User: A tyrosine sits beside an arginine on a helix of my target, a DUF218 domain-containing protein from Corynebacterium, and a nanobody is modelled against that patch.

Target: MFRKESTILVLGSKVRGAQPGHVLRWRLEHALELSRHTTGPIVVSGKGEAYVMDDWLIRHGVDYRRLIVEPEATSTNENIENAHALLPDTHEWLVVTSDFHKLRTLAWARHLGVPIRVSSAVTKPPFRVNNFVRECFALPHSLLRIAWRRLLA

Starting nanobody: EVQLVESGGGLVQPGGSLRLSCAASGRTFSYYSMAWFRQAPGQEREFVAGIRGGSPYTLYADSVRGRFTNSRDNSKNTLYLQMNSLRAEDTAVYYCAALRYSTPKFFDEPNGLQYWGQGTLVTVSS

Folding the sequences together gives this model.
């Protein structure tokens, strides 16, 4: 159960022109549902995606006063870093991402020291298997990046 | 940095139409939220119309809804305000204002706007 005042962060994914791709649309539908039960800010994050996400949520009835656009992030760690820089007093983020992406999101947030909870959007066929397989490689890669950053610190 | 220059003001009869333009200089015009405010003599600046950065979402003050149309042309870096069915109470100096996309402030509140133009006078009189 998340708090009514929760601050939401929606992670970007592939767009098709001015429209969200399938994975991103499922994230946005999930965020829309959460928005009906929350009152806090909603940050949409991703270079090339954030404005599409913003427009989609407004068109589907989200109060624009809740929405904050973070359009510079190019990676999961930057999504989290940039959102937290915009709202640094946030105690815990309610992060919307896809089910296949949950573990990598948690790993980066833990490394960055940003408290989060992940609320996952279900990924539907035919995109489900492809994305879970990709994460089998992307997660170890992110863990290696985290380890490297910690050695250099 | 964004510089804003308004134009298109003038004298018009009640019921007439006028189109205001706001030419913007600077990078990433399409990412800025843009708004029109107006100020009548002895009054505070009031919100007229706004358009959200990166979006066709437009907000109008109740007093102008249905009469004014706000639009932007990103290829010309220009914001437009088409004013129809003008009334004497629309007489004011009209200002163009801008708000950067990353700022957690609102374009319909004057204290949230980062950049302001010099204003253009609109007079609606018989």

How do they meet?

Reply: Every structure and binding effect here is a computational prediction, not a measurement. Numbering runs sequentially along each chain, with no antibody scheme.

The tyrosine, target Y64, is surrounded by binder Y57 and L59 from CDR2 and F107 and D108 from CDR3. Its neighbour R65 meets binder F106, D108 and E109. Binder R52 forms a salt bridge with target D54, while binder Y31, Y101 and P104 touch target Y51, P71 and I68, respectively.

User: What does the mutation P56E do in CDR2?

Reply: It ranks higher and becomes the parent. The proline only grazes target D55 and R59, and the glutamate makes no lasting contact, so the contacts don't explain the gain. A freer backbone or a negative charge near R59 might help.

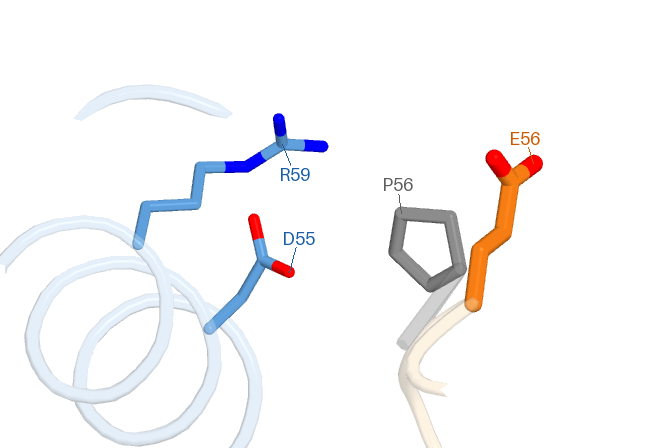
Binder P56E near target D55 and R59, with the old side chain gray, the new one orange and target residues blue. Here and below, any dashes link polar atoms that lie close in one sampled model; the description keeps to bonds found in a majority of the models.

User: And G54N/F106L, in CDR2 and CDR3?

Reply: Computed binding goes down, so the parent stays. Binder N54 loses the glycine's faint touch on target Y51, while L106 still lies against target R65. Elsewhere, binder Y101 leaves target P71, and binder E109 loses its salt bridge to R65. Neither mutation can be blamed individually.

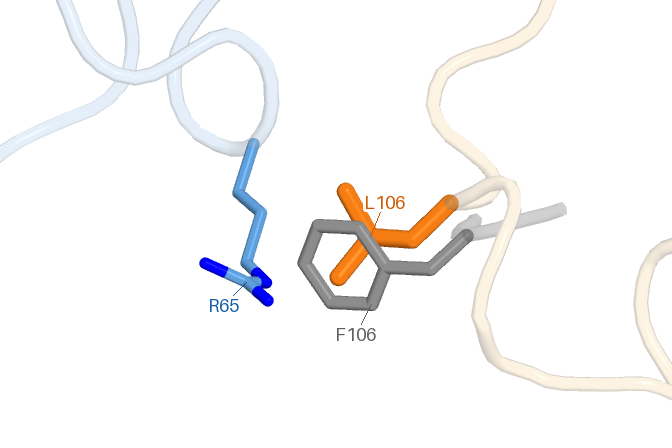
Binder F106L beside target R65.

User: What about Y31N in CDR1?

Reply: The candidate ranks about level and is not kept. Asparagine stays against target Y51 and adds a hydrogen bond to it, perhaps making up for the lost ring.

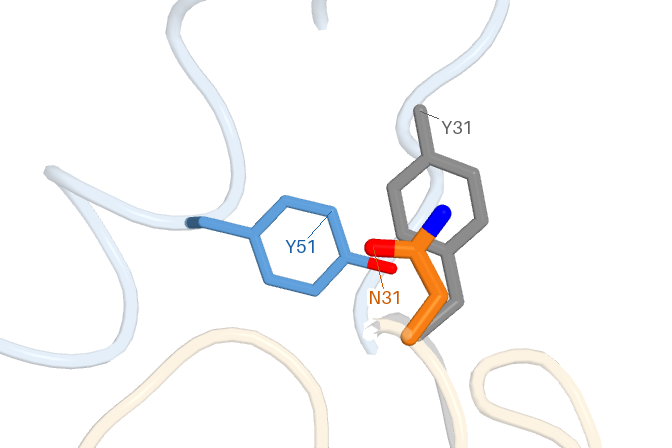
Binder Y31N beside target Y51.

User: How does F106Y compare?

Reply: Computed binding holds steady, and the parent keeps F106. Both rings rest against target R65, as aromatics often do with arginine, and the added hydroxyl finds no partner on the target.

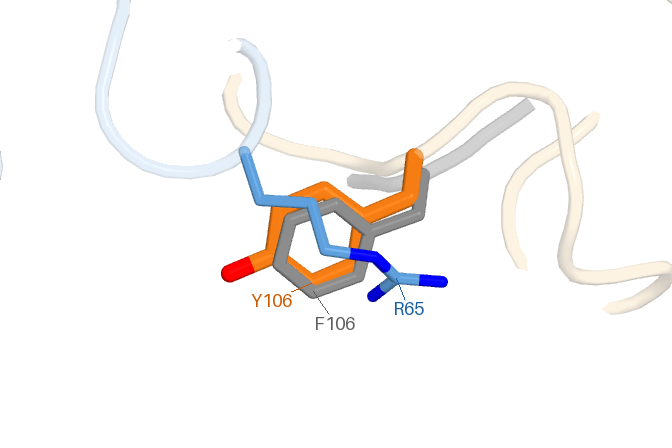
Binder F106Y with target R65.

User: What happens with Y57F/Y101A?

Reply: This pair ranks higher and is carried forward. Binder F57 covers target I58 and Y64 as the tyrosine did, so that contact needs no hydroxyl. In CDR3, Y101 lies against target V69 and P71, whereas A101 only brushes Y51 and V69, and neighbouring binder S102 now reaches P71. Removing the bulky ring may let the loop settle differently, but the credit belongs to the pair.

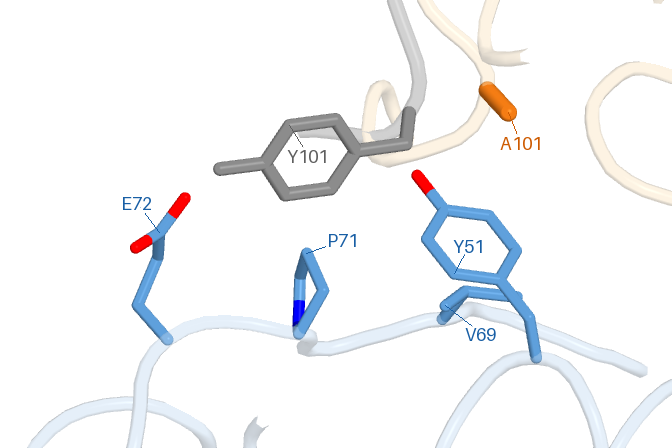
Binder Y101A among target Y51, V69, P71 and E72.

User: How does F106D/D108E fare?

Reply: It ranks lower and is dropped. Binder D106 keeps contact with target R65 and adds a salt bridge. Binder E108 retains the aspartate's hydrogen bond to target Y64 and bridge to R65, and also leans on Y64. However, binder S102 loses target P71, and binder E109 loses its bridge to R65.

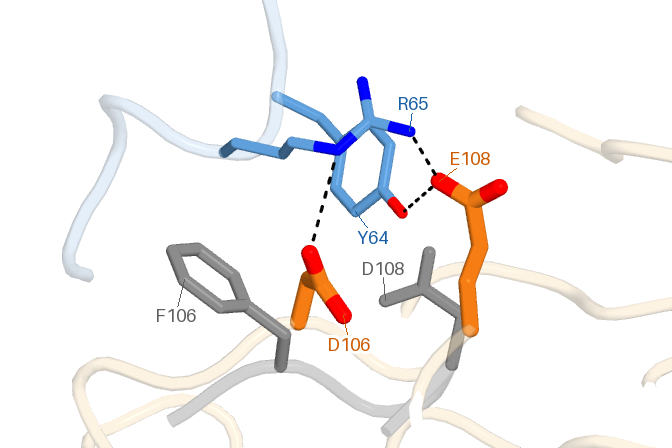
Binder F106D/D108E with target Y64 and R65.

User: And F106D alone?

Reply: Computed binding goes down, so this mutation is costly by itself and F106 stays. The aspartate again bridges to target R65 while binder E109 lets go. With binder D108 and E109 already there, a third acid may merely compete for the arginine, at the price of a ring that covered it.

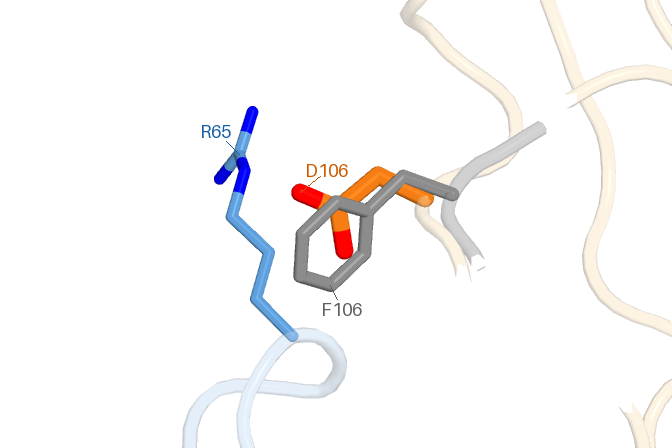
Binder F106D beside target R65.

User: What about Y31N/D108E?

Reply: The ranking hardly moves, and the parent stands. Binder N31 still touches target Y51, here without a hydrogen bond. Binder E108 makes the same bonds to target Y64 and R65 as the shorter aspartate.

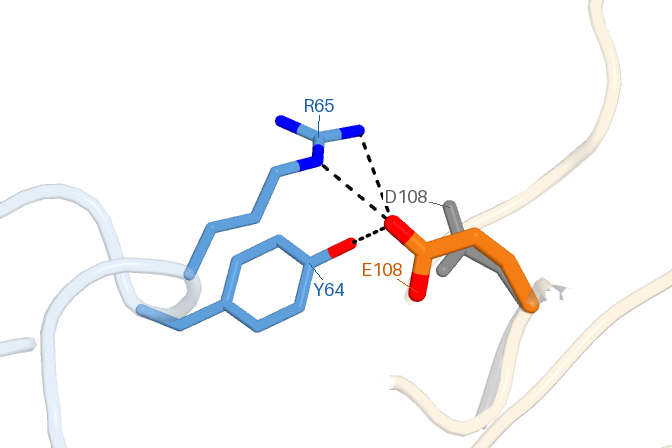
Binder D108E with target Y64 and R65.

User: What does D108E do by itself?

Reply: Computed binding is essentially unchanged, so D108 remains. Glutamate keeps both bonds and adds contact with target Y64, suggesting that either acid fits. Binder E109 loses its bridge to target R65 here too, so that loss need not lower a candidate's rank.

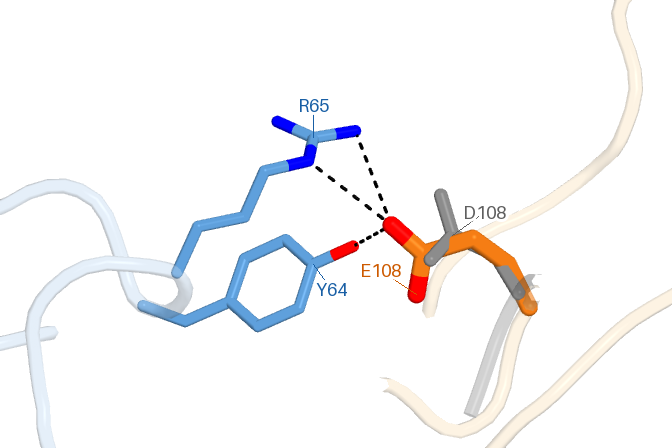
Binder D108E next to target Y64 and R65.

User: And F107I in CDR3?

Reply: That candidate ranks lower and is set aside. Phenylalanine rests against target Y64, but isoleucine makes no consistent contact with the target. Both are hydrophobic, so the ring's reach or flat shape probably matters.

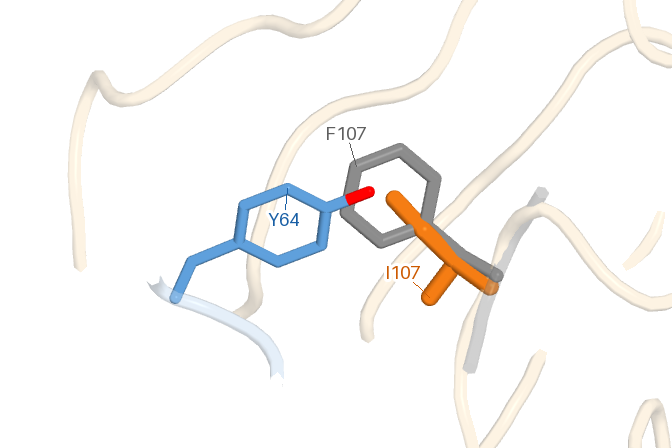
Binder F107I near target Y64.

User: How about Y31N/F106D?

Reply: Down goes computed binding, and the parent is retained. Binder N31 keeps contact with target Y51. Binder D106 touches target R65 without a salt bridge, and binder E109 loses its own. The drop matches the direction seen for F106D alone.

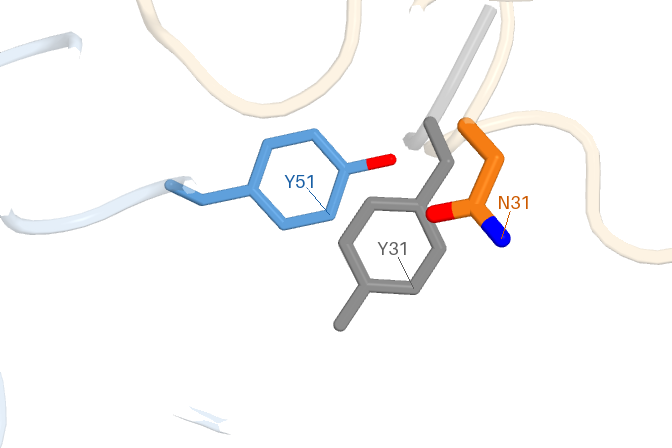
Binder Y31N with target Y51.

User: And Y31N/F107I?

Reply: It ranks far lower and is discarded. Binder I107 again fails to hold target Y64, and N31 now only skims target Y51. Binder S102 comes off target P71, and binder E109 off R65. The fall exceeds that of F107I alone, perhaps because weakening two separate contacts loosens the whole interface.

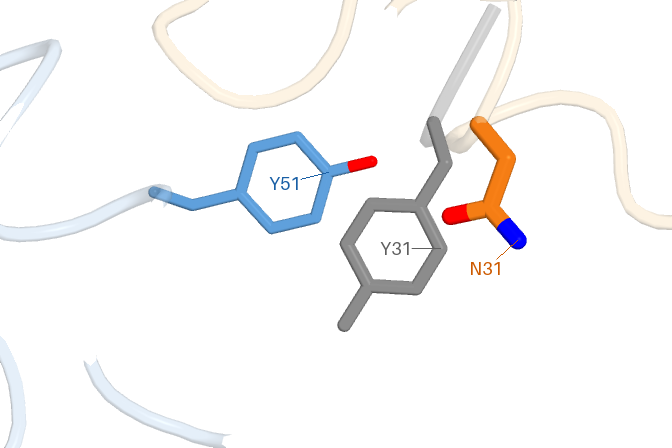
Binder Y31N near target Y51.

User: What does Y31N alone do to the current parent?

Reply: It makes no real difference to the ranking, and Y31 stays. Asparagine takes over the tyrosine's contact with target Y51. It appears tolerable while the rest of this parent is intact.

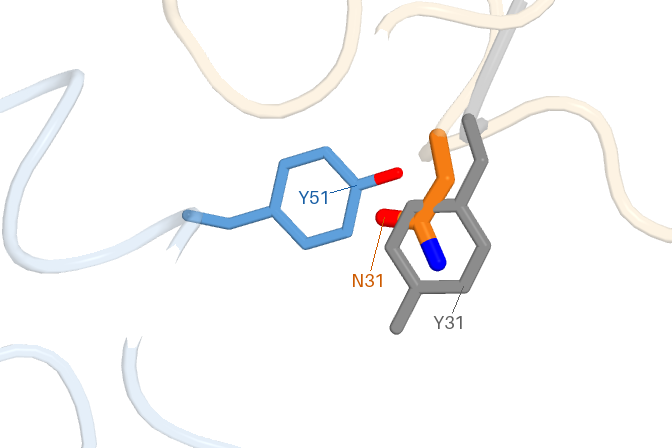
Binder Y31N alongside target Y51.

User: What about N111S in CDR3?

Reply: Computed binding stays about where it is, and the mutation is not adopted. Neither side chain has a persistent contact with the target, which fits the lack of effect.

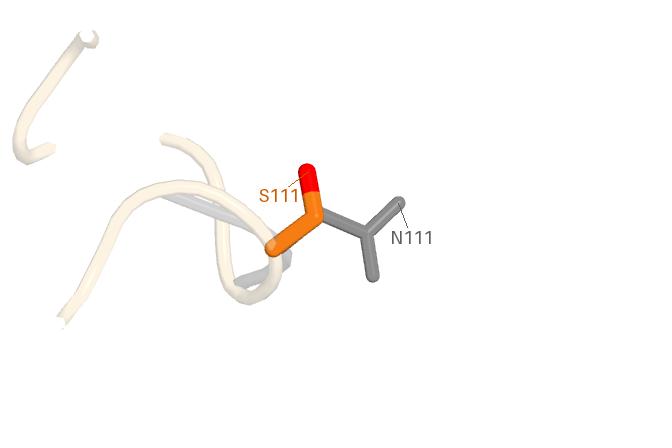
Binder N111S, with no target residue close enough to be drawn.

User: And S102A, also in CDR3?

Reply: Computed binding goes up, making this the new parent. Serine lies against target P71, whereas alanine forms a backbone-to-backbone hydrogen bond with target V69, on a strand. Binder A101 takes over the P71 contact. Dropping the hydroxyl may let the main chain approach the strand. The gain comes even though binder P104 leaves target I68 and binder F107 leaves target Y64.

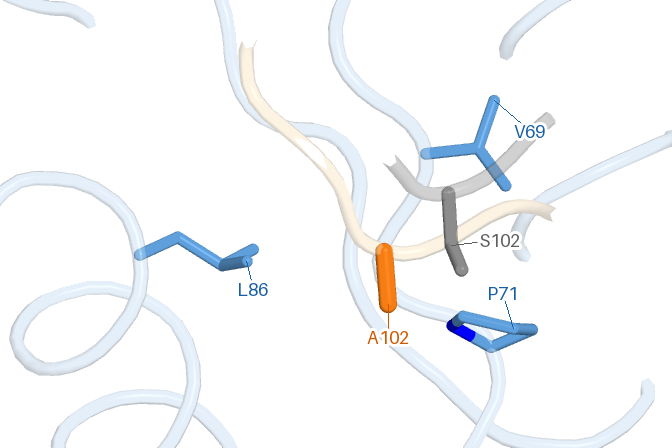
Binder S102A among target V69, P71 and L86.

User: Which design comes out best overall?

Reply: The one carrying P56E/Y57F/Y101A/S102A. It ranks far higher than the start, with moderate confidence in its predicted interface. In this model binder E56 does form a salt bridge with target R59, and binder S55 hydrogen-bonds to target D55.

Final nanobody: EVQLVESGGGLVQPGGSLRLSCAASGRTFSYYSMAWFRQAPGQEREFVAGIRGGSEFTLYADSVRGRFTNSRDNSKNTLYLQMNSLRAEDTAVYYCAALRAATPKFFDEPNGLQYWGQGTLVTVSS

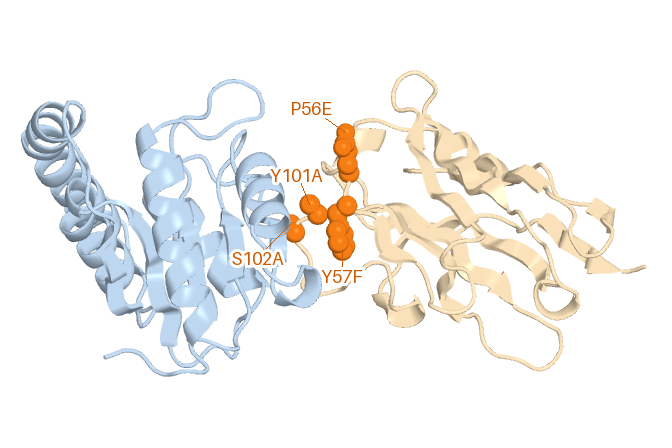
The whole final complex, with the target pale blue, the binder pale orange and side chains that differ from the start as orange spheres.

User: So what does this target want from a binder?

Reply: The predictions favor hydrophobic cover on target I58 and Y64, supplied by binder F57 and L59, and an acid of either length at binder 108 to link Y64 and R65. Target R65 also suits a ring at binder 106, phenylalanine or tyrosine, with binder E109 as a less constant partner.

In CDR2, they favor glutamate over proline at 56, near target R59. Binder R52 bridges to target D54 and bonds to the backbone of L67, though no candidate tests it. Near target V69 and P71, they favor small side chains at binder 101 and 102, with the main chain bonding to the strand, although Y101A is only tested alongside Y57F.

They disfavor aspartate at 106, the G54N/F106L pair, and isoleucine at 107, especially with Y31N. Keeping F107 is the cautious choice, even though its contact with target Y64 is absent from the final model.